Side-chain edits at the interface of a minibinder with a GNAT family N-acetyltransferase

The starting design is a helical minibinder of 77 residues that lies against a GNAT family N-acetyltransferase mainly through its fourth helix and C-terminus, with support from its second and third helices.

Target sequence: MSQRGFEVRRTTEDDWAEVRALRLEMLTDTPLAYLETLEHAHRRSEAEWRAWAREGSSASSITVAAIADDGRWVGTMLSKVPVGSPGAFLYGVYVAPSHRGRAAGVTDALLDEIEAWAAGRGDTLSLEVHEHNARAIAAYRARGFTETGTTRPYPLDRTTRELEMRKHLTSPAR

Starting binder sequence: MTPYEKALEIVQKLAAGFSDEGMKKLREETLKMTDEEAENVLQEIHDVRQDAKKEGDADLAEAALRLIKLILGFRYR

Predicted starting complex, target first:
Amino acid sequence: MSQRGFEVRRTTEDDWAEVRALRLEMLTDTPLAYLETLEHAHRRSEAEWRAWAREGSSASSITVAAIADDGRWVGTMLSKVPVGSPGAFLYGVYVAPSHRGRAAGVTDALLDEIEAWAAGRGDTLSLEVHEHNARAIAAYRARGFTETGTTRPYPLDRTTRELEMRKHLTSPAR
Amino acid sequence: MTPYEKALEIVQKLAAGFSDEGMKKLREETLKMTDEEAENVLQEIHDVRQDAKKEGDADLAEAALRLIKLILGFRYR
Repeated sequence: MSQRGFEVRRTTEDDWAEVRALRLEMLTDTPLAYLETLEHAHRRSEAEWRAWAREGSSASSITVAAIADDGRWVGTMLSKVPVGSPGAFLYGVYVAPSHRGRAAGVTDALLDEIEAWAAGRGDTLSLEVHEHNARAIAAYRARGFTETGTTRPYPLDRTTRELEMRKHLTSPAR
Repeated sequence: MTPYEKALEIVQKLAAGFSDEGMKKLREETLKMTDEEAENVLQEIHDVRQDAKKEGDADLAEAALRLIKLILGFRYR
């Protein structure tokens, strides 16, 4: 039993059903902001979900989950290093409504694990965030991310823009 | 057309600037793929990027990286 009421760990292949369930919850809970559709996620096969969960510990990909003491999955993040990229990219950020906010600590704990993984794979962790998502931008700034100055049209509404943010990672002690 | 030539064509279109219709079509096509199909496409785009870097075509290399990020975004963001 953890003192904060949850633990964070990387996923394994046997977690595939929970990975799927949390992804579908995410897409159901806030569907209008997502780039993936619920329909596409439903079409992913068991083999594809097993591969996603197995990639929770690969050299180029990580998926982490926050798991409450009662076994409920309450948050997830994933990161990938595209081949030839100088650093990692952050994707798939979701925290269940019951566990949102700095006092709950889920976001910070997930990001700590992602950043530790990413530090072994390059000097930076980057993300893209909608220009109007002031709360997320402030949260990332508090974690040491800064805007790079690069923006692009937001793919789902090209009258708005997404901002690139980046954190320079400290190499682990030698 | 080979898978590489298809990937190159899409990267060239992105470098030239997608319209709203082009971006919508890219998303629709990406979301019809299985994970295996998407990984194959991502590998072909990576190969286009590496060739662009060898040729000194910085704009095409950047467009290829942007396309990789778009496809990953449509599937994982």

In the fourth helix, Leu72, Phe74 and Tyr76 cover a largely hydrophobic surface that includes target Leu35, Leu78, Pro82 and Tyr91. Binder Lys69 and Arg77 pair with a cluster of target glutamates, while binder Asp20 and Glu62 pair with target Arg158 and Arg152. All structures and binding effects described here are computed, and none was measured experimentally. Each candidate is compared with the parent sequence, the best design up to that point, and edits always refer to binder positions.

The first candidate, Phe74Met, replaces a ring that rests against target Leu35 and Pro155. Predicted affinity is essentially unchanged. Methionine gives up that packing but keeps the backbone hydrogen bond to target Glu36, suggesting that the ring is dispensable in this setting.

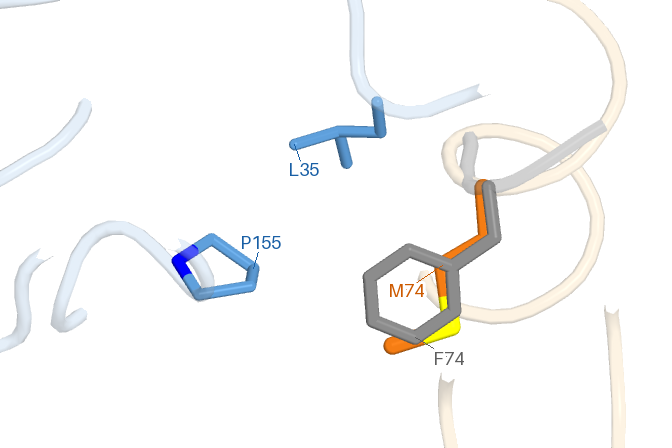
Phe74Met is shown with the old side chain in gray, the new one in orange, and target Leu35 and Pro155 in blue. Here and below, any dashes link polar atoms that lie close in one sampled model; some don't hold up in repeat predictions, and the text doesn't count them.

Lys6Arg + Asp35Phe alters a first-helix lysine with no stable target contact and a third-helix aspartate that pairs with target Arg44 but lies near the like-charged Glu48. The candidate draws level with the parent sequence. Binder Arg6 stays unengaged, while Phe35 meets target Glu48, Ala51 and Trp52. The new packing may simply offset the lost salt bridge and hydrogen bonds.

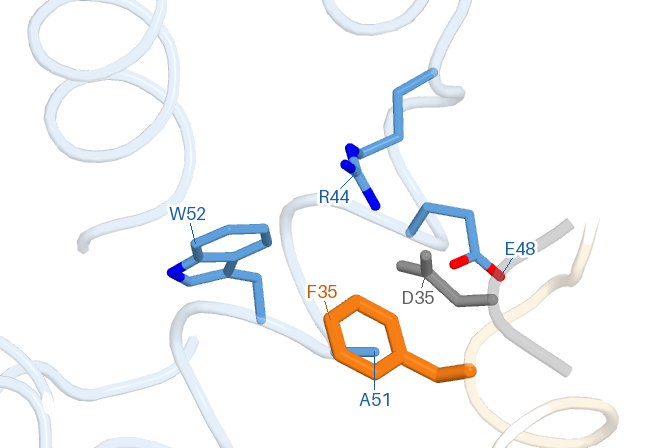
Asp35Phe is shown with target Arg44, Glu48, Ala51 and Trp52.

Met23Ala + Arg49Glu shortens a second-helix methionine touching target Pro155 and Arg158, and replaces an arginine hydrogen-bonded to the backbone of target Gly84. The pair is predicted to be harmless but brings no gain. Alanine still reaches target Arg158, whereas glutamate finds no lasting partner. The lost contacts may be minor, or balanced by new packing elsewhere.

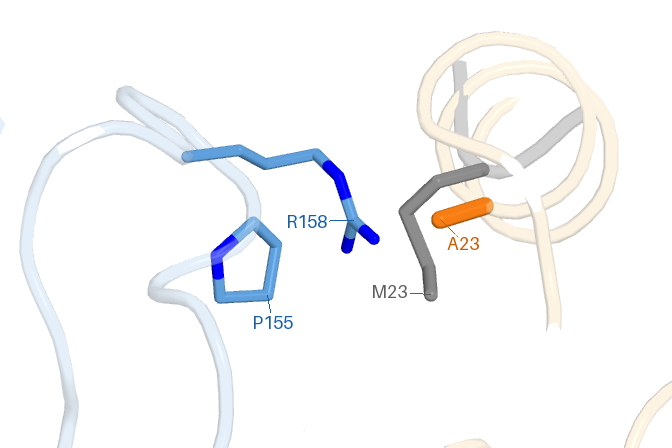
Met23Ala appears beside target Pro155 and Arg158.

Arg75Glu reverses the charge of a fourth-helix residue whose backbone hydrogen-bonds to target Arg44, with the two positive side chains close together. It comes out far behind in the prediction. No reliable bound arrangement emerges, so contacts cannot explain the loss, although simple charge pairing with target Arg44 would have favored glutamate.

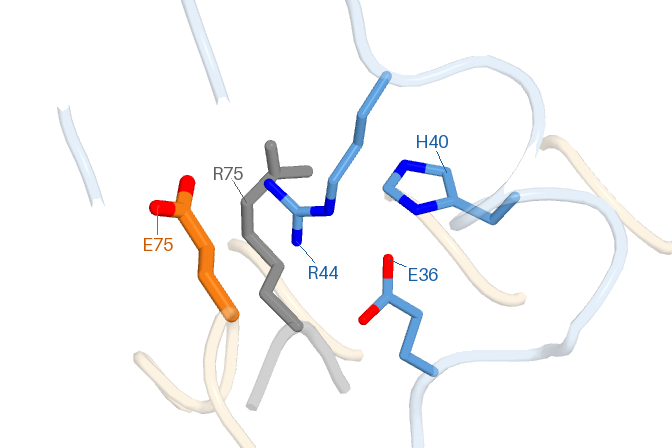
Arg75Glu is drawn with target Glu36, His40 and Arg44.

Asp35Phe + Arg66Tyr again replaces the aspartate paired with target Arg44, now together with a fourth-helix arginine pressed against target Arg152. Predicted affinity increases, and this candidate replaces the starting design as the parent sequence. Phenylalanine contacts target Ala51, and tyrosine lies against target Arg152 without repelling it. Since Asp35Phe brought no gain in its earlier pairing, relief of that repulsion plausibly contributes, though neither edit is tested alone.

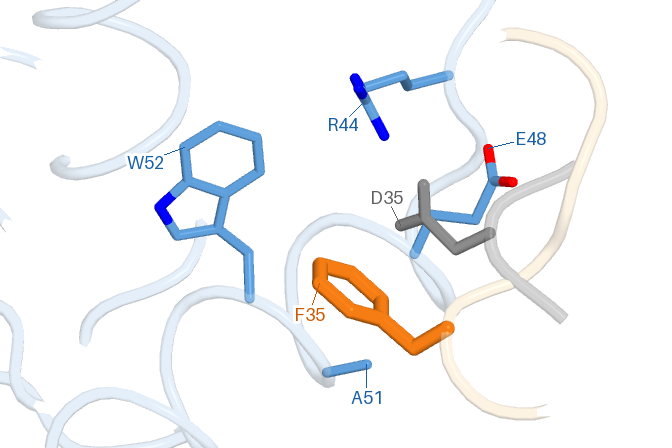
Asp35Phe is seen among target Arg44, Glu48, Ala51 and Trp52.

Arg75Met + Tyr76Leu changes the arginine near target Arg44 and a tyrosine set among target Trp52, Leu78, Lys80 and Tyr91. The candidate is superior by the score, and both edits are carried forward. Methionine only grazes target Trp52, while leucine retains the packing against target Leu78, Lys80 and Tyr91 without the tyrosine's backbone hydrogen bonds. An uncharged residue may suit position 75 better than either charge, but the two contributions cannot be separated.

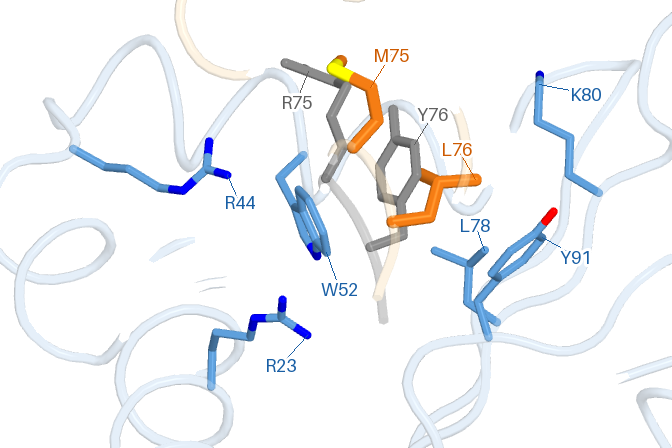
Arg75Met + Tyr76Leu is shown with target Arg23, Arg44, Trp52, Leu78, Lys80 and Tyr91.

Leu42Val + His46Val edits the third helix, where the leucine brushes target Val83 and the histidine rests on it. Predicted affinity decreases sharply. The new valines contact target Pro82 and Val83, respectively, so lost packing is no obvious explanation. Valine is β-branched and a poor helix former, and two of them a turn apart may destabilize the helix.

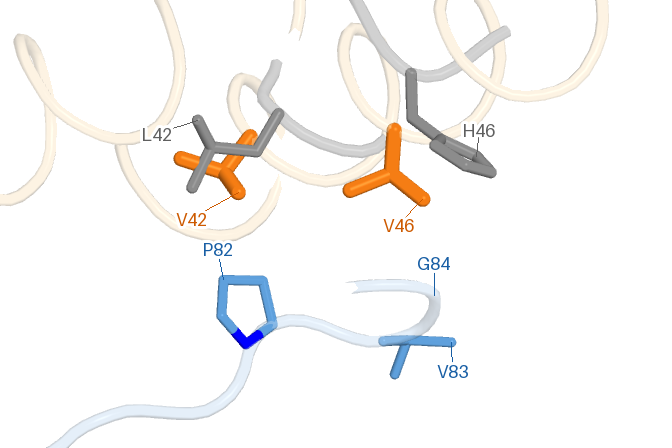
Leu42Val + His46Val appears alongside target Pro82, Val83 and Gly84.

Phe35Pro + His46Asn replaces the ring that now lies across target Ala51, Trp52 and Glu55, along with the histidine on target Val83. This candidate is far inferior by the score. Asparagine preserves the histidine's contact, but proline makes no persistent one. Loss of the aromatic packing, perhaps compounded by proline's constrained backbone, is a likely cause.

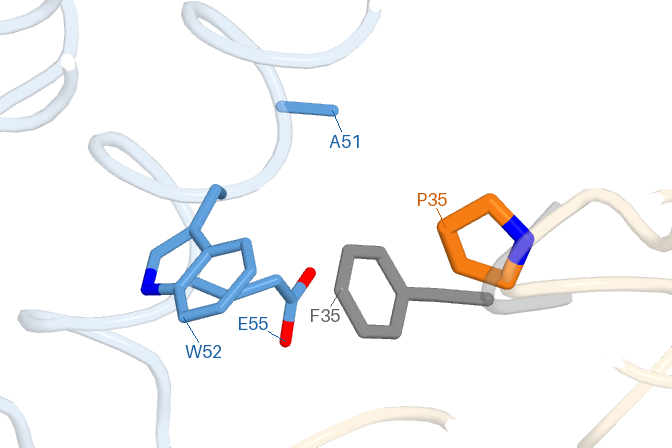
Phe35Pro is drawn with target Ala51, Trp52 and Glu55.

Lys69Met removes the charge from a side chain that lies on target Phe89 and forms a salt bridge with target Glu164. The prediction scarcely moves, and the lysine is retained. Methionine touches target Pro82 and Phe89, so added hydrophobic contact may compensate for the ion pair.

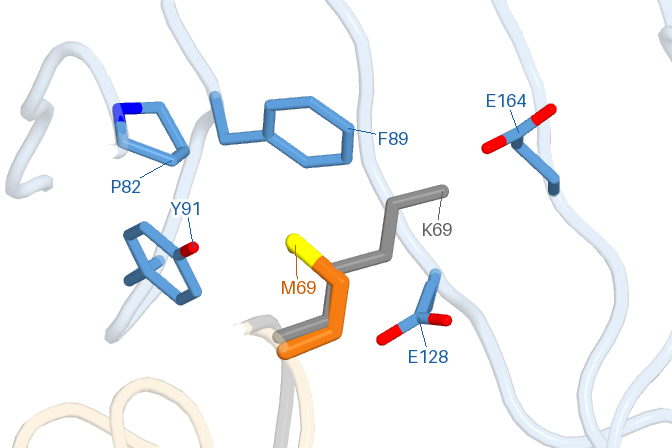
Lys69Met is shown amid target Pro82, Phe89, Tyr91, Glu128 and Glu164.

His46Leu + Tyr66Trp exchanges the residues resting on target Val83 and Arg152. Together the edits are expected to hurt severely. The binder can no longer be placed with confidence, leaving the cause unresolved. The larger ring may fit poorly at position 66, or position 46 may prefer a polar residue.

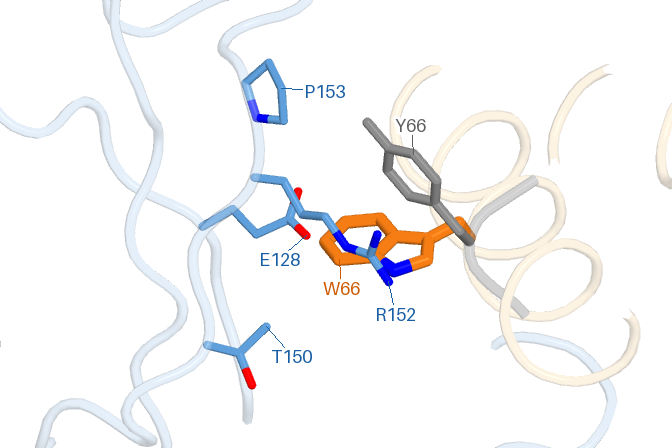
Tyr66Trp, overlaid on the pose of the parent sequence, is shown with target Glu128, Thr150, Arg152 and Pro153.

Phe35Leu + Tyr66Met removes two rings, one on target Ala51, Trp52 and Glu55 and the other on target Arg152. The candidate comes out behind in the prediction. Leucine no longer reaches target Glu55, and methionine hardly meets target Arg152, which also loses its salt bridge to binder Glu62. A broad, flat side chain probably serves at least one of these sites better.

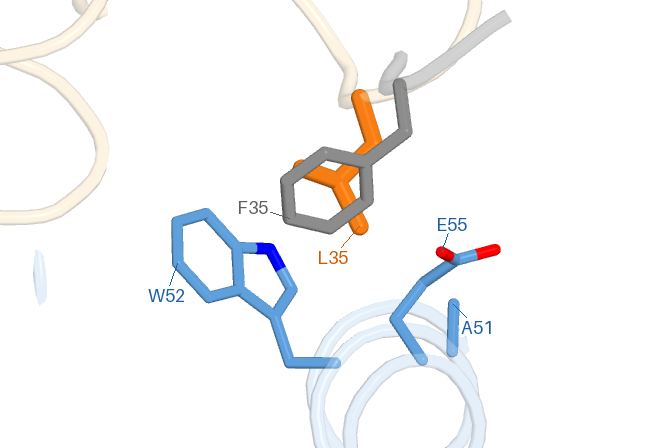
Phe35Leu appears with target Ala51, Trp52 and Glu55.

Ile68Val + Gly73Ile alters two lightly engaged fourth-helix residues, the isoleucine near target Pro82 and Val83 and the glycine near target Leu35 and Tyr91. The combination is predicted to be harmful. Valine contacts target Val83, and the new isoleucine meets target Leu35, Tyr91 and Pro155, but binder Arg77 loses its own packing on the first two of those. Bulk at position 73 may therefore displace a useful neighbor.

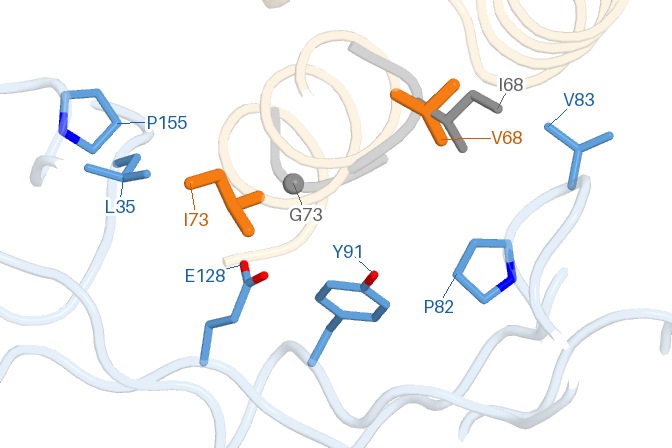
Ile68Val + Gly73Ile is drawn with target Leu35, Pro82, Val83, Tyr91 and Pro155.

Gln43Val + Leu70Ser changes residues that only skim target Val83 and Pro155, respectively. Predicted affinity decreases. Valine remains marginal, while serine hydrogen-bonds to target Arg152 and that arginine's salt bridge with binder Glu62 disappears. The new bond may come at the expense of a better arrangement, although valine in the third helix could also carry a cost.

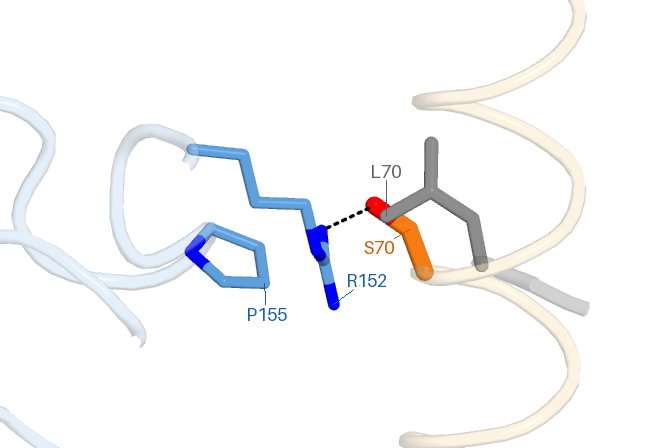
Leu70Ser is shown beside target Arg152 and Pro155.

Leu65Trp enlarges a fourth-helix residue that has no consistent contact with the target. The edit is predicted to be helpful and enters the parent sequence. Tryptophan reaches target Pro82, Ser85 and Phe89, while binder Arg49 regains its hydrogen bond to target Gly84 and binder Lys69 its salt bridge to target Glu128. Here the gain belongs to a single edit, probably because the indole spans a gap that leucine cannot.

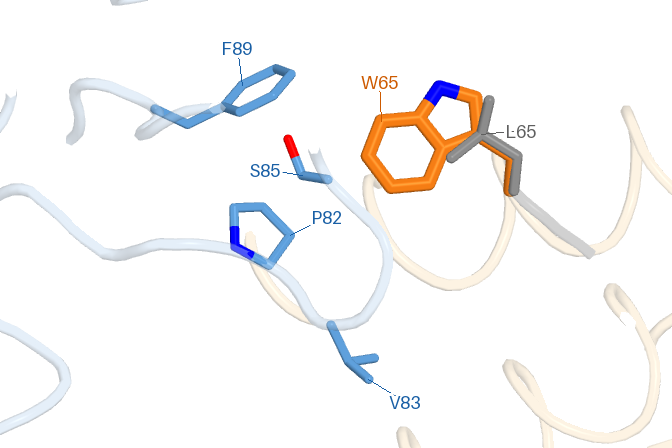
Leu65Trp is seen with target Pro82, Val83, Ser85 and Phe89.

Phe35Lys + Phe74Leu replaces one ring on target Ala51, Trp52 and Glu55 and another on target Leu35 and Pro155. By the score, the result is markedly inferior. Lysine forms a salt bridge with target Glu55 but leaves Ala51 and Trp52, and leucine keeps only target Leu35. Because position 74 earlier tolerated methionine, suspicion falls more on position 35, where an ion pair may be a poor substitute for hydrophobic packing.

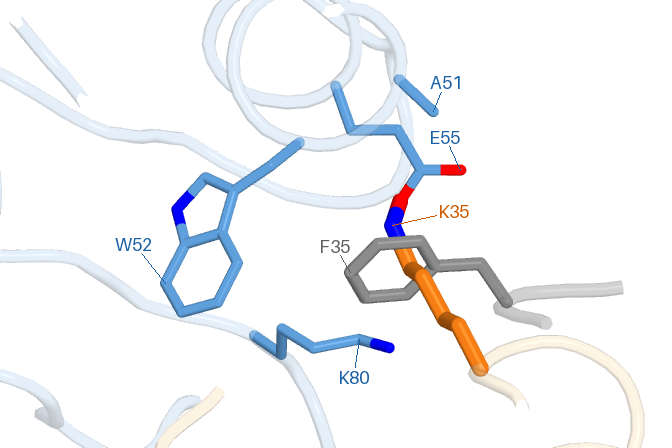
Phe35Lys is drawn with target Ala51, Trp52, Glu55 and Lys80.

Leu70Ile + Leu72Ala edits one leucine now resting on target Pro155 and another nestled among target Lys80, Pro82 and Tyr91. The pair is expected to hurt. Isoleucine holds no stable contact, and alanine just reaches target Tyr91. Lost hydrophobic packing at either site, or both, is the likely reason.

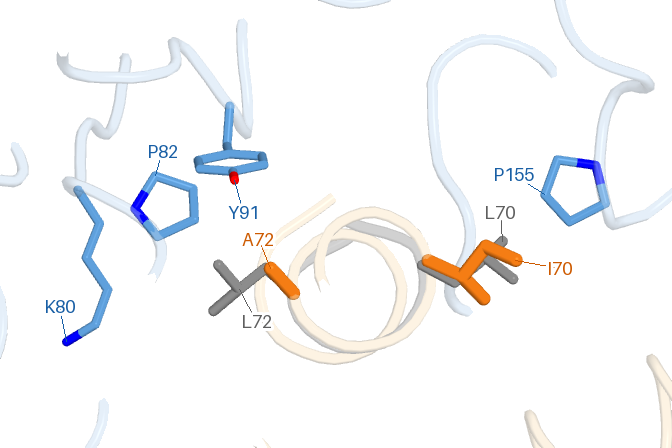
Leu70Ile + Leu72Ala appears with target Lys80, Pro82, Tyr91 and Pro155.

His46Asn, now alone, replaces the histidine on target Val83. Predicted affinity holds steady, and the parent sequence stands. Asparagine maintains the same contact, which supports the inference that proline drove the loss seen with Phe35Pro + His46Asn.

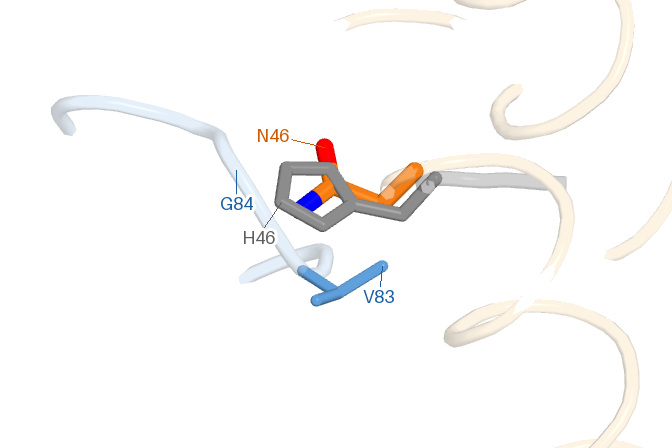
His46Asn is shown next to target Val83 and Gly84.

Arg27Val + Lys69Glu removes a second-helix arginine that hydrogen-bonds to the backbone of target Leu35 and touches target Leu156, and reverses the charge of the lysine engaging target Phe89, Glu128 and Glu164. In the prediction, the candidate comes out behind. Valine has no steady partner, and glutamate pairs with target Arg152 but sits close to both target glutamates. Since neutral methionine was tolerated at position 69, repulsion seems a likelier cause than the missing salt bridges, though the lost arginine contacts may also matter.

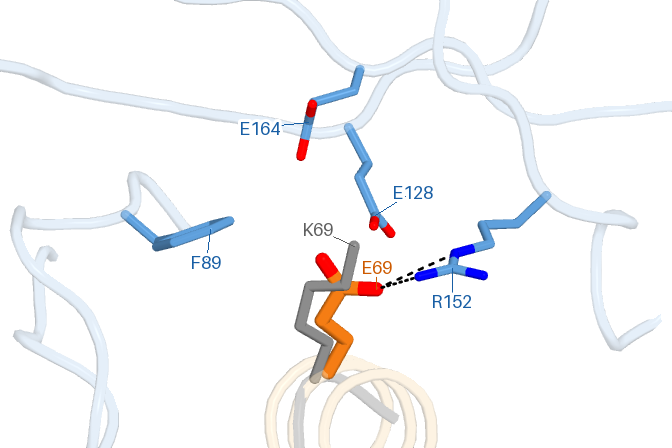
Lys69Glu is drawn with target Phe89, Glu128, Arg152 and Glu164.

The best design overall carries Asp35Phe + Leu65Trp + Arg66Tyr + Arg75Met + Tyr76Leu. It comes out far ahead of the starting design in the prediction, and its interface is modelled with confidence.

Final binder sequence: MTPYEKALEIVQKLAAGFSDEGMKKLREETLKMTFEEAENVLQEIHDVRQDAKKEGDADLAEAAWYLIKLILGFMLR

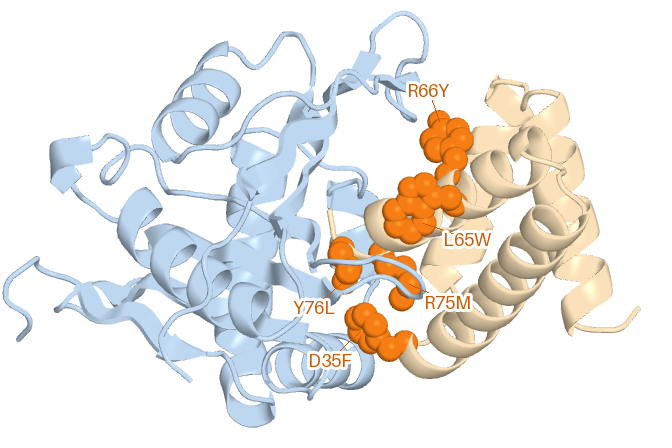
The final complex is shown with the target in pale blue, the binder in pale orange, and side chains that differ from the start as orange spheres.

The predictions favor an interface carried by the fourth helix. The clearest evidence supports tryptophan at binder position 65, against target Pro82, Ser85 and Phe89. Paired edits point, less directly, to tyrosine at 66 against target Arg152, leucines at 70, 72 and 76, an uncharged residue at 75, and phenylalanine at 35 in the third helix, over target Ala51 and Trp52. Around this packing, binder Lys69 and Arg77 complement the target's glutamate cluster and binder Glu62 pairs with target Arg152, although positions 62 and 77 are untested. Methionine is tolerated at 69 or 74, as is asparagine at 46.

The predictions disfavor glutamate at binder position 75 most directly. From paired edits, they also caution against glutamate at 69, proline or lysine at 35, bulk at 73, truncation at 72, and valine substitutions along the third helix. Overall, they favor well-fitted aromatic and aliphatic side chains and the avoidance of like charges at close range, whereas a new hydrogen bond or salt bridge is not expected to help when it costs established contacts.